Antibody variants against a bacterial large polyvalent protein associated domain-containing protein

Target sequence: MKDERGLYYHPFPQNTHVRMYVRETGEGTCFRLWNSDDPNLWEEHGWVSYDAIRQASAMYKGEGFNPNEAYDIEVARELLRKTS

Starting antibody Fv, numbered sequentially along each chain: VH: EVKLVESGGGLVQPGGSLRLACATSGFTIDFDLMSWVRQPPGKALEWLGFIRAKSAGETTEYSASVKGRFTISRDNSQSSLYLQMNTLRAEDSATYYCARRIGLVPIPLEYWGQGTLVTVSA VL: DIVMTQSPSSLAVSAGEKVTMNCKSSQSLRVSSSNVNLLAWYQQKPGQSPKLLIYWASKRRSGVPDRFTGSGSGTDFALTISSVQAEDLAVYYCKQSYYGRTFGGGTKLEIK

Computed backbone of the complex, before any changes:
Amino acid sequence: MKDERGLYYHPFPQNTHVRMYVRETGEGTCFRLWNSDDPNLWEEHGWVSYDAIRQASAMYKGEGFNPNEAYDIEVARELLRKTS
Amino acid sequence: EVKLVESGGGLVQPGGSLRLACATSGFTIDFDLMSWVRQPPGKALEWLGFIRAKSAGETTEYSASVKGRFTISRDNSQSSLYLQMNTLRAEDSATYYCARRIGLVPIPLEYWGQGTLVTVSA
Amino acid sequence: DIVMTQSPSSLAVSAGEKVTMNCKSSQSLRVSSSNVNLLAWYQQKPGQSPKLLIYWASKRRSGVPDRFTGSGSGTDFALTISSVQAEDLAVYYCKQSYYGRTFGGGTKLEIK
Repeated sequence: MKDERGLYYHPFPQNTHVRMYVRETGEGTCFRLWNSDDPNLWEEHGWVSYDAIRQASAMYKGEGFNPNEAYDIEVARELLRKTS
Repeated sequence: EVKLVESGGGLVQPGGSLRLACATSGFTIDFDLMSWVRQPPGKALEWLGFIRAKSAGETTEYSASVKGRFTISRDNSQSSLYLQMNTLRAEDSATYYCARRIGLVPIPLEYWGQGTLVTVSA
Repeated sequence: DIVMTQSPSSLAVSAGEKVTMNCKSSQSLRVSSSNVNLLAWYQQKPGQSPKLLIYWASKRRSGVPDRFTGSGSGTDFALTISSVQAEDLAVYYCKQSYYGRTFGGGTKLEIK
């Protein structure tokens, strides 16, 4: 899917208020969370590379959020391939 | 285990300066919004400012009460947050907390340090 | 700037009683597109740092007991403890995150 912020998917299909935006950069595939319920999220954290997410992912377990499920590299690569 | 530990508090004269540090362990702060909050003895919490994640350009925002006198900085390689306090006044006497808003999750989860006491008196 | 006003400033109840404390903002905290309110509740026990209880006005953080309920919308918010326990002795703060950050003045809860 695409909007004014770019290409995105829904990391939680039942909750379309959360969008995961993707783009390709010199640092590889990058991700950025957006949530209509918390508009400050977009400005406070920025674009994060997949490599950085992998390195930090164990630190976020146990809060009802699994970074490995939400930051889906295969979905991101498919979205980026379809638009190139 | 996630920990935030403030240090650098103490007794200082009016007009003086002090630098507080917040050491973190068990996580990287690279992706997190980091904040300073203070609490005068027996009084309410007061938000002072924050510094955005590295990925968001590490921009800062401050409350009107400290803007121009206090500066927030971060050293991501040492997982540390700093508060430089200049031109200190008696009303700056408080316990100072650092707080972390987790950057890679869509919900506003926060963790707080234990605080460091700053006393400004003649 | 958004001003947050809490009431009462203190209250004392017996264990097992229900309490409600209030938080009022000078501006609406409601995100128009989603109806979510950018208000949080914190608990600060004596000698401890604050802990997040409730975010988005009504969502409990993982591990927060069901007896804590956040409610309200727009400018008027409440924290309710359905059956107060001895460990609930604390000062409770609301905080807005709609524009900047602002804490309320706090409500001190004592157990008789």

All structures and binding effects here are computed predictions, not measurements.

1. Q: VH L33 in CDR-H1 packs against target E44, and the backbone of VL S97 in CDR-L3 hydrogen-bonds to target N40. What do VH L33T and VL S97E do together? A: The variant is predicted to bind worse, so the starting design stays. The antibody docks differently, with VH T33 bonding to the backbone of target E63 and VL E97 lying near that same acidic residue. Charge repulsion may contribute.

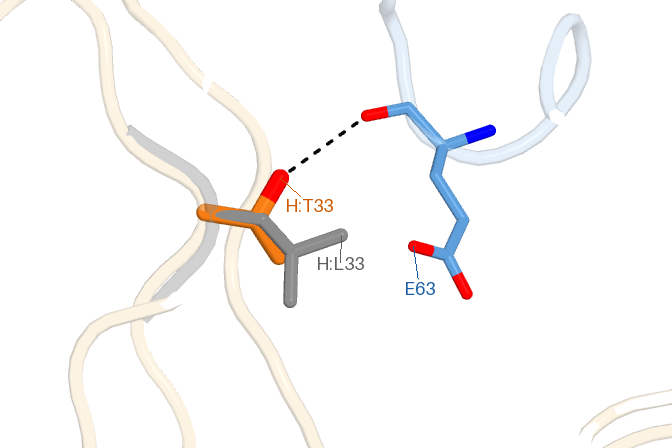
VH L33T near target E63, with the old binder overlaid on the new pose, the old side chain gray, the new one orange and target residues blue. Only one of the repeated predictions is pictured each time, with dashes for its possible hydrogen bonds; the discussion ignores those that don't recur across predictions.

2. Q: VH D32 in CDR-H1 only grazes target H45 and Y60. How does VH D32W fare? A: It is predicted to bind far worse and is dropped. No reliable pose emerges, leaving the cause uncertain, though tryptophan may be too bulky here.

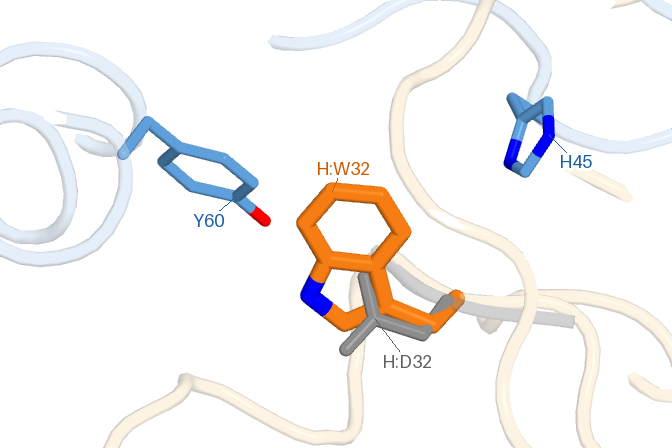
VH D32W overlaid on the earlier pose, with target H45 and Y60.

3. Q: VH S55 in CDR-H2 hydrogen-bonds to the backbone of target H45 and touches G46, while VH P108 in CDR-H3 brushes target D38. What follows from VH S55D with VH P108L? A: The pair is predicted to bind far worse and is discarded, with no dependable pose. Aspartate cannot donate serine's hydrogen bond, and replacing proline may loosen the loop, so either could be responsible.

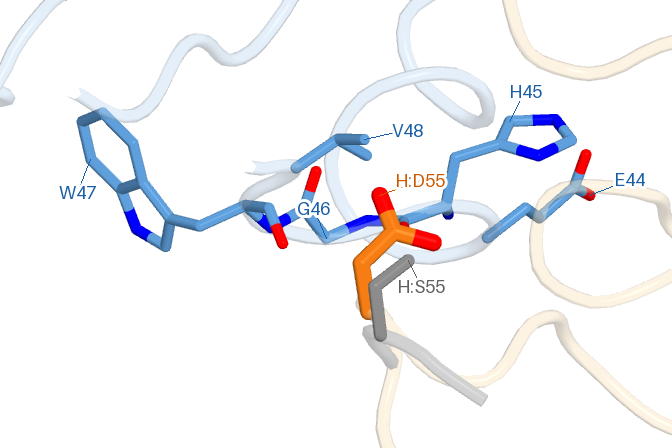
VH S55D overlaid on the earlier pose, with target E44 through V48.

4. Q: VH R101 in CDR-H3 forms a salt bridge with target D38. What happens with VH R101L? A: This variant is predicted to bind far worse, and arginine stays. The complex cannot be modelled with confidence. Leucine plausibly suits this acidic patch poorly because it offers neither charge nor side-chain hydrogen bonds.

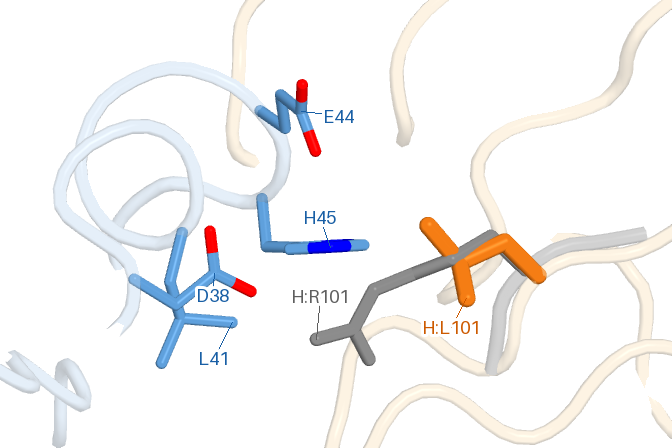
VH R101L overlaid on the earlier pose, with target D38, L41, E44 and H45.

5. Q: VL S34 in CDR-L1 hydrogen-bonds to target D37. What does VL S34N change? A: It is predicted to bind better and becomes the best design so far. The asparagine bonds to the backbone of target S36, while VL L38 gains packing on target P39 and VL W56 a bond to the target D37 backbone. The longer polar side chain may seat VL more snugly against this loop.

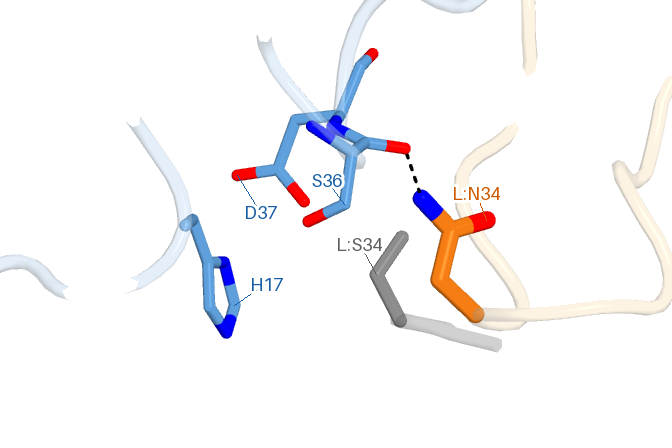
VL S34N with target H17, S36 and D37.

6. Q: In CDR-H2, VH S55 bonds to the target H45 backbone and touches G46, and VH A56 rests against target E44 and H45. How do VH S55Q and VH A56T fare? A: Together they are predicted to bind worse, and neither is kept. Glutamine retains the bond and reaches target V48, while threonine touches only E44. However, VH F31 and VH A53 lose their backbone bonds to target H45 and E44, suggesting that the larger residues displace their neighbours.

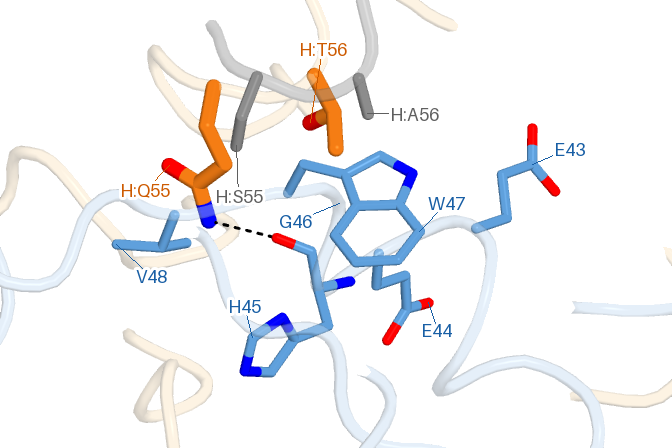
VH S55Q and VH A56T with target E43 through V48.

7. Q: In CDR-H3, VH L104 packs against target V48, I53 and Y71, with a backbone bond to Y71, and VH L109 touches target E63. What comes of VH L104F with VH L109E? A: The combination is predicted to bind far worse and is set aside. Phenylalanine keeps Y71 but trades V48 and I53 for target A56, Y60 and P67. Glutamate finds no stable partner, and VH P106 loses its hold on target V18 and N35. The ring may shift the loop, or target E63 may repel the new acid.

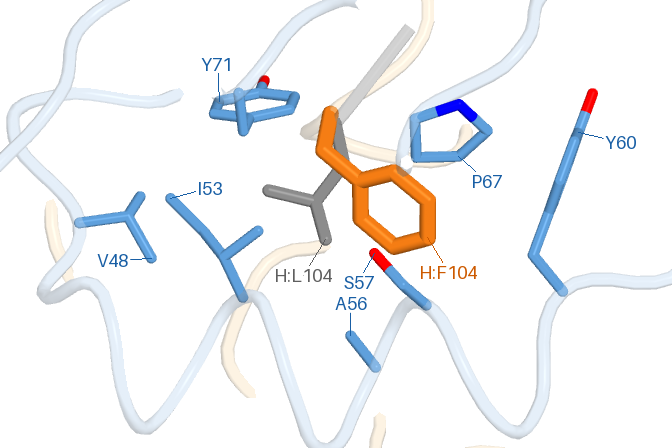
VH L104F with target V48, I53, A56, Y60, P67 and Y71.

8. Q: VH F31 in CDR-H1 packs against target V48 and A52 and bonds through its backbone to H45. VH G103 in CDR-H3 skims target L33, L41 and H45. What about VH F31L with VH G103L? A: The result is predicted to bind better, and both mutations join the best design so far. VH L31 touches only target A52, VH L103 packs on target E44, and VH P106 gains target F12, although three other VH residues lose contacts with E44. Leucine may fill space that glycine left empty, but the two effects cannot be separated.

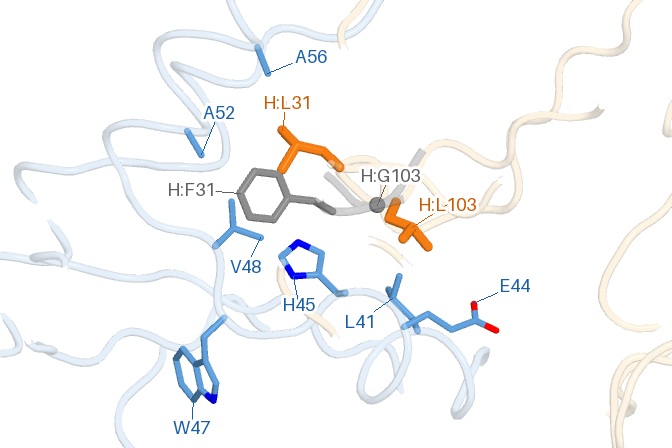
VH F31L and VH G103L with target L41, E44, H45, V48 and A52.

9. Q: VH A53 in CDR-H2 hardly reaches target E44, and VL V36 in CDR-L1 leans on target D37. What is the effect of VH A53I with VL V36S? A: This pair is predicted to bind better and is carried into the best design so far. Isoleucine packs on target H45, and serine keeps touching D37 while bonding to its backbone, a bond that VL W56 loses. VH L31 and VH L104 also gain hydrophobic contacts. Either fuller packing or the better polar match could explain the gain.

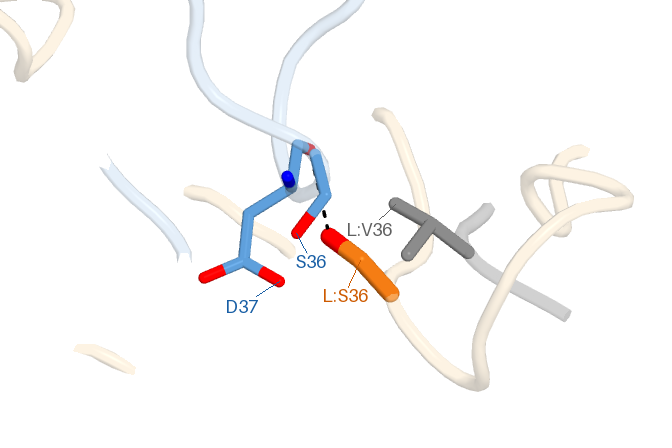
VL V36S with target S36 and D37.

10. Q: VL S33 in CDR-L1 lightly touches target S36, and the VL S97 backbone bonds to target N40. How do VL S33G and VL S97T compare? A: They are predicted to bind about equally well and are not adopted. Glycine makes no lasting contact, and VL N34 loses bonds to target S36 and D37. Threonine preserves the N40 bond, probably because that bond uses the backbone.

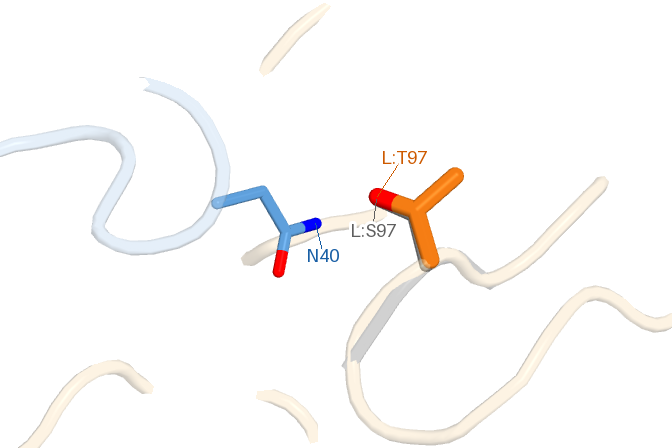
VL S97T with target N40.

11. Q: VH S55 bonds to the target H45 backbone and touches G46, and VL S97 bonds to target N40. What if VH S55A accompanies VL S97T? A: The variant is predicted to bind far worse and is not kept. Threonine again holds N40, while alanine touches target G46 and V48 but cannot bond to H45. Since VL S97T appears tolerated in variant 10, the missing hydroxyl is the likelier cause.

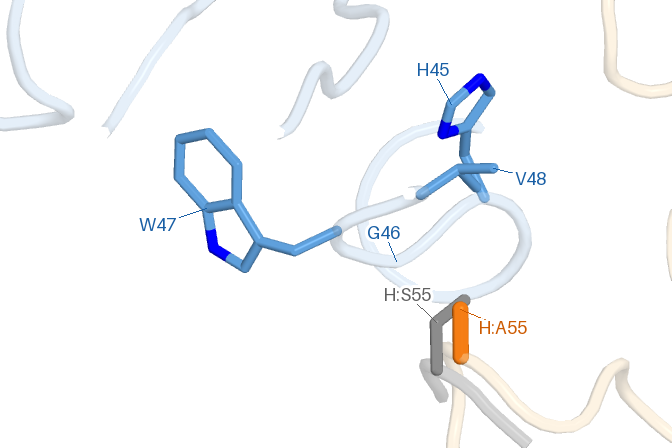
VH S55A with target H45, G46, W47 and V48.

12. Q: VL L38 in CDR-L1 packs against target D38 and P39. What does VL L38F do? A: Phenylalanine here is predicted to bind far worse, so leucine remains. The ring touches the same residues, but VL S36 loses its bond to target D37 and VL W56 its packing on target N35. The added bulk probably disturbs these neighbours.

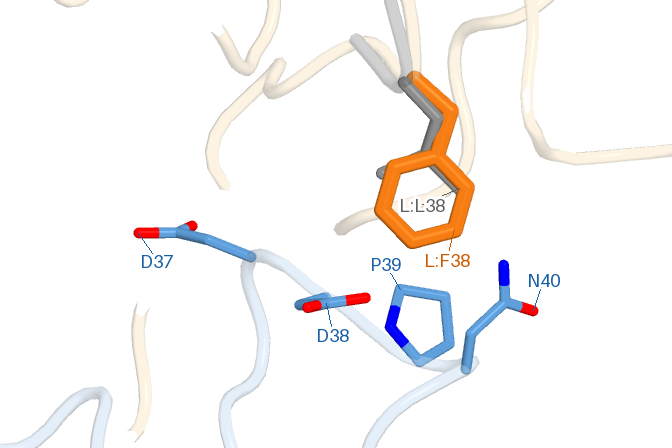
VL L38F with target D37, D38, P39 and N40.

13. Q: VH F27 in CDR-H1 lies against target M59 and Y60, and VH V105 in CDR-H3 against target Y60 and F65. How does VH F27W with VH V105D turn out? A: It is predicted to bind much the same, and the best design so far stands. Tryptophan adds target K61, while aspartate hydrogen-bonds to Y60 and still touches F65. These gains may offset the loss of the VH R101 salt bridge to target D38 and the VH P106 bond to target N35.

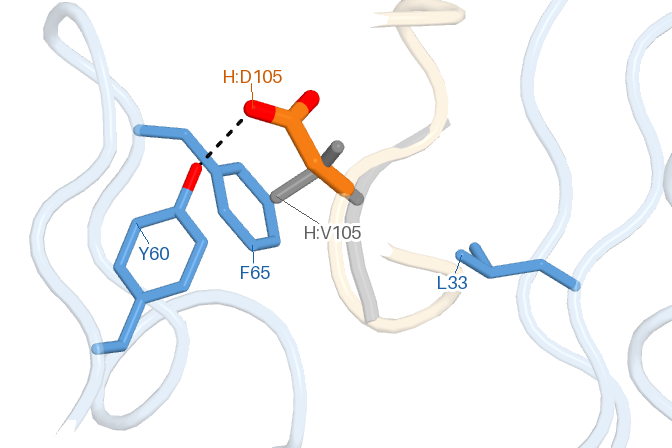
VH V105D with target L33, Y60 and F65.

14. Q: VH P106 in CDR-H3 packs on target V18, L33 and F65, with a backbone bond to N35. VL W56 in CDR-L2 covers target N35, D37 and D38. What do VH P106M and VL W56H bring? A: The two are predicted to bind worse and are left behind. Methionine gains target F12 but gives up F65 and the N35 bond, and histidine also loses N35. Proline's rigidity, tryptophan's breadth or both may matter.

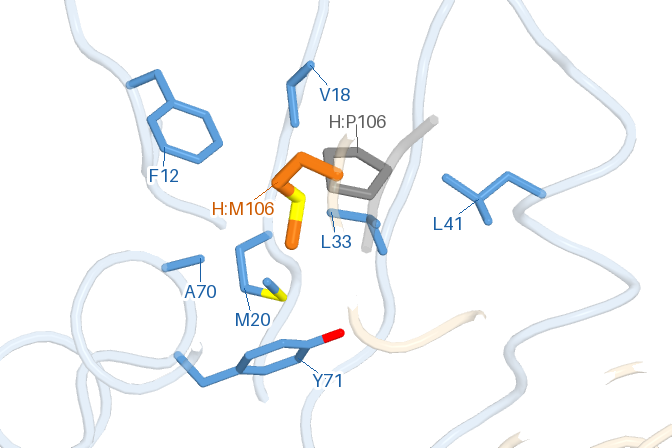
VH P106M with target F12, V18, M20 and L33.

15. Q: In CDR-H3, VH I102 grazes target Y60, and VH L103 packs on target E44 and H45. What results from VH I102N with VH L103E? A: This variant is predicted to bind worse and goes no further. Asparagine still only grazes Y60, glutamate sits close to E44, and VH R101 loses its salt bridge to target D38. Repulsion between the two glutamates is a likely contributor.

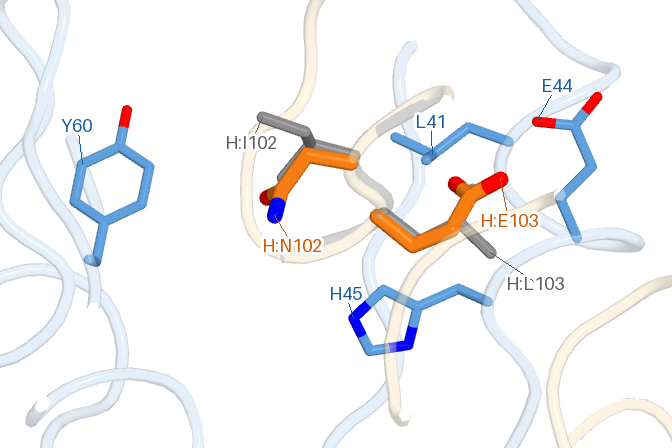
VH L103E and VH I102N with target L41, E44, H45 and Y60.

16. Q: VL R101 in CDR-L3 forms a salt bridge with target E44. How does VL R101Q fare? A: With glutamine, the antibody is predicted to bind far worse, so arginine is retained. The pose changes and glutamine has no consistent target contact, suggesting that the charge pair helps orient the antibody.

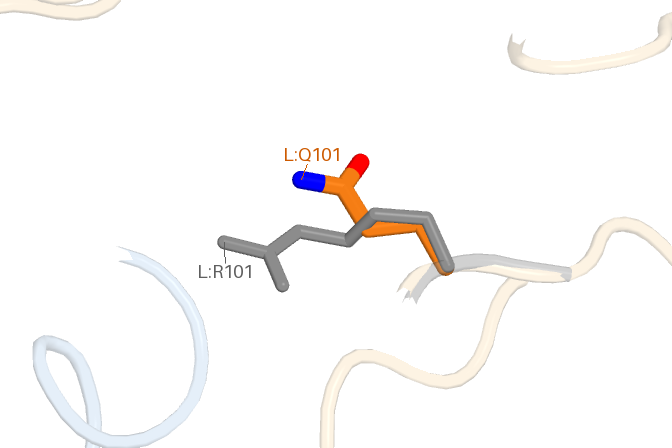
VL R101Q with the old binder overlaid on the new pose and no target residue near enough to draw.

17. Q: VH G26 in CDR-H1 scarcely touches target M59, and VH A56 packs on target E44. What happens with VH G26V and VH A56S? A: The pair is predicted to bind about as well as before and is not taken up. Valine makes no persistent contact, while serine bonds to the E44 backbone. That bond may simply compensate for alanine's packing.

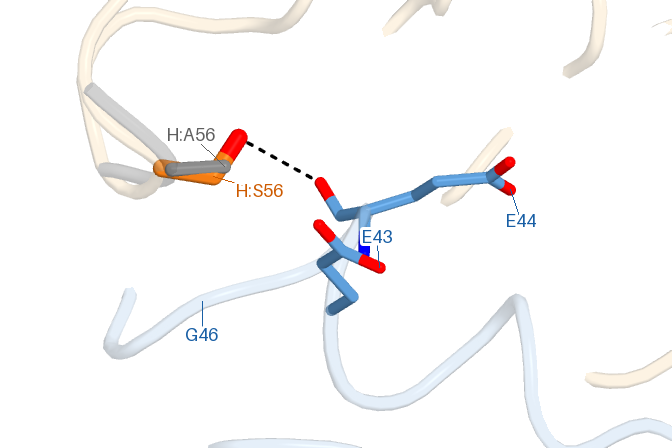
VH A56S with target E43, E44 and G46.

18. Q: VH L31 packs against target V48, I53 and A56, and VL S97 bonds to target N40. What follows from VH L31N with VL S97T? A: The variant is predicted to bind far worse and is dropped, with no trustworthy pose. Given variant 10, suspicion falls mainly on asparagine, whose polar amide is a poor match for this hydrophobic patch.

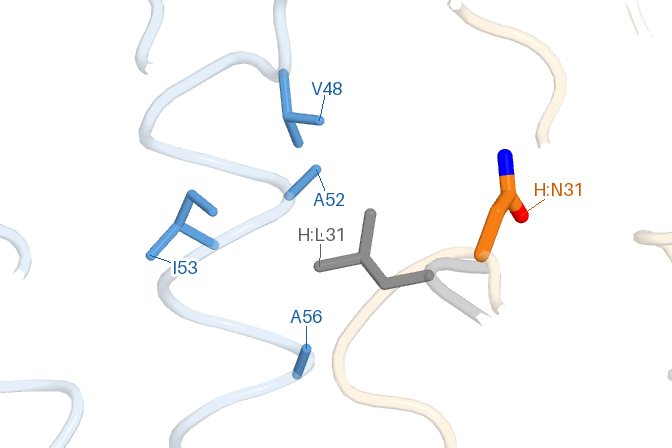
VH L31N overlaid on the earlier pose, with target V48, A52, I53 and A56.

The best design overall is variant 9, carrying VH F31L, A53I and G103L with VL S34N and V36S. Its interface is modelled with confidence, and it is predicted to bind far better than the starting design.

Final sequence: VH: EVKLVESGGGLVQPGGSLRLACATSGFTIDLDLMSWVRQPPGKALEWLGFIRIKSAGETTEYSASVKGRFTISRDNSQSSLYLQMNTLRAEDSATYYCARRILLVPIPLEYWGQGTLVTVSA VL: DIVMTQSPSSLAVSAGEKVTMNCKSSQSLRVSSNNSNLLAWYQQKPGQSPKLLIYWASKRRSGVPDRFTGSGSGTDFALTISSVQAEDLAVYYCKQSYYGRTFGGGTKLEIK

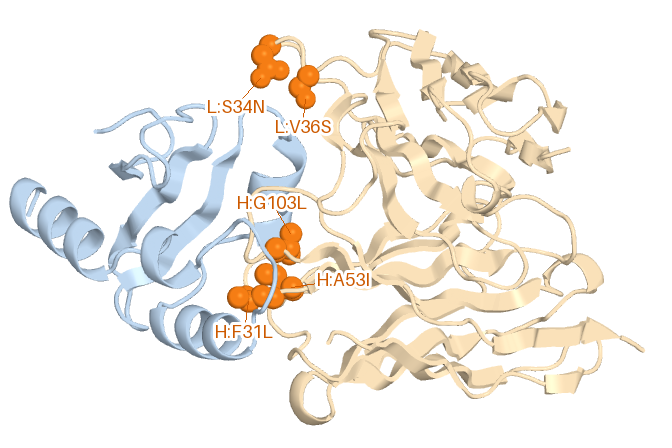
The final complex, with the target pale blue, the binder pale orange and side chains that differ from the start shown as orange spheres.

Against this target, the predictions favor positive charge facing the acidic residues, with VH R101 near target D38 and VL R101 at target E44. They also favor aliphatic packing: VH L31 and L104 on the target helix bearing I53 and A56, VH I53 and L103 beside target H45, and VH P106 on target V18, L33 and F65. Much of this packing evidence comes from paired mutations, so individual contributions are uncertain.

Compact polar side chains suit the target's exposed backbone, with VL N34 and S36 at target S36 and D37, and VH S55 at target H45. VL L38 and W56 complete the packing around target D38.

The predictions argue against removing either arginine or adding aromatic bulk at VH 32 or VL 38. More tentatively, they disfavor replacing VH S55, making VH 31 polar, or placing acids near target E44 and E63.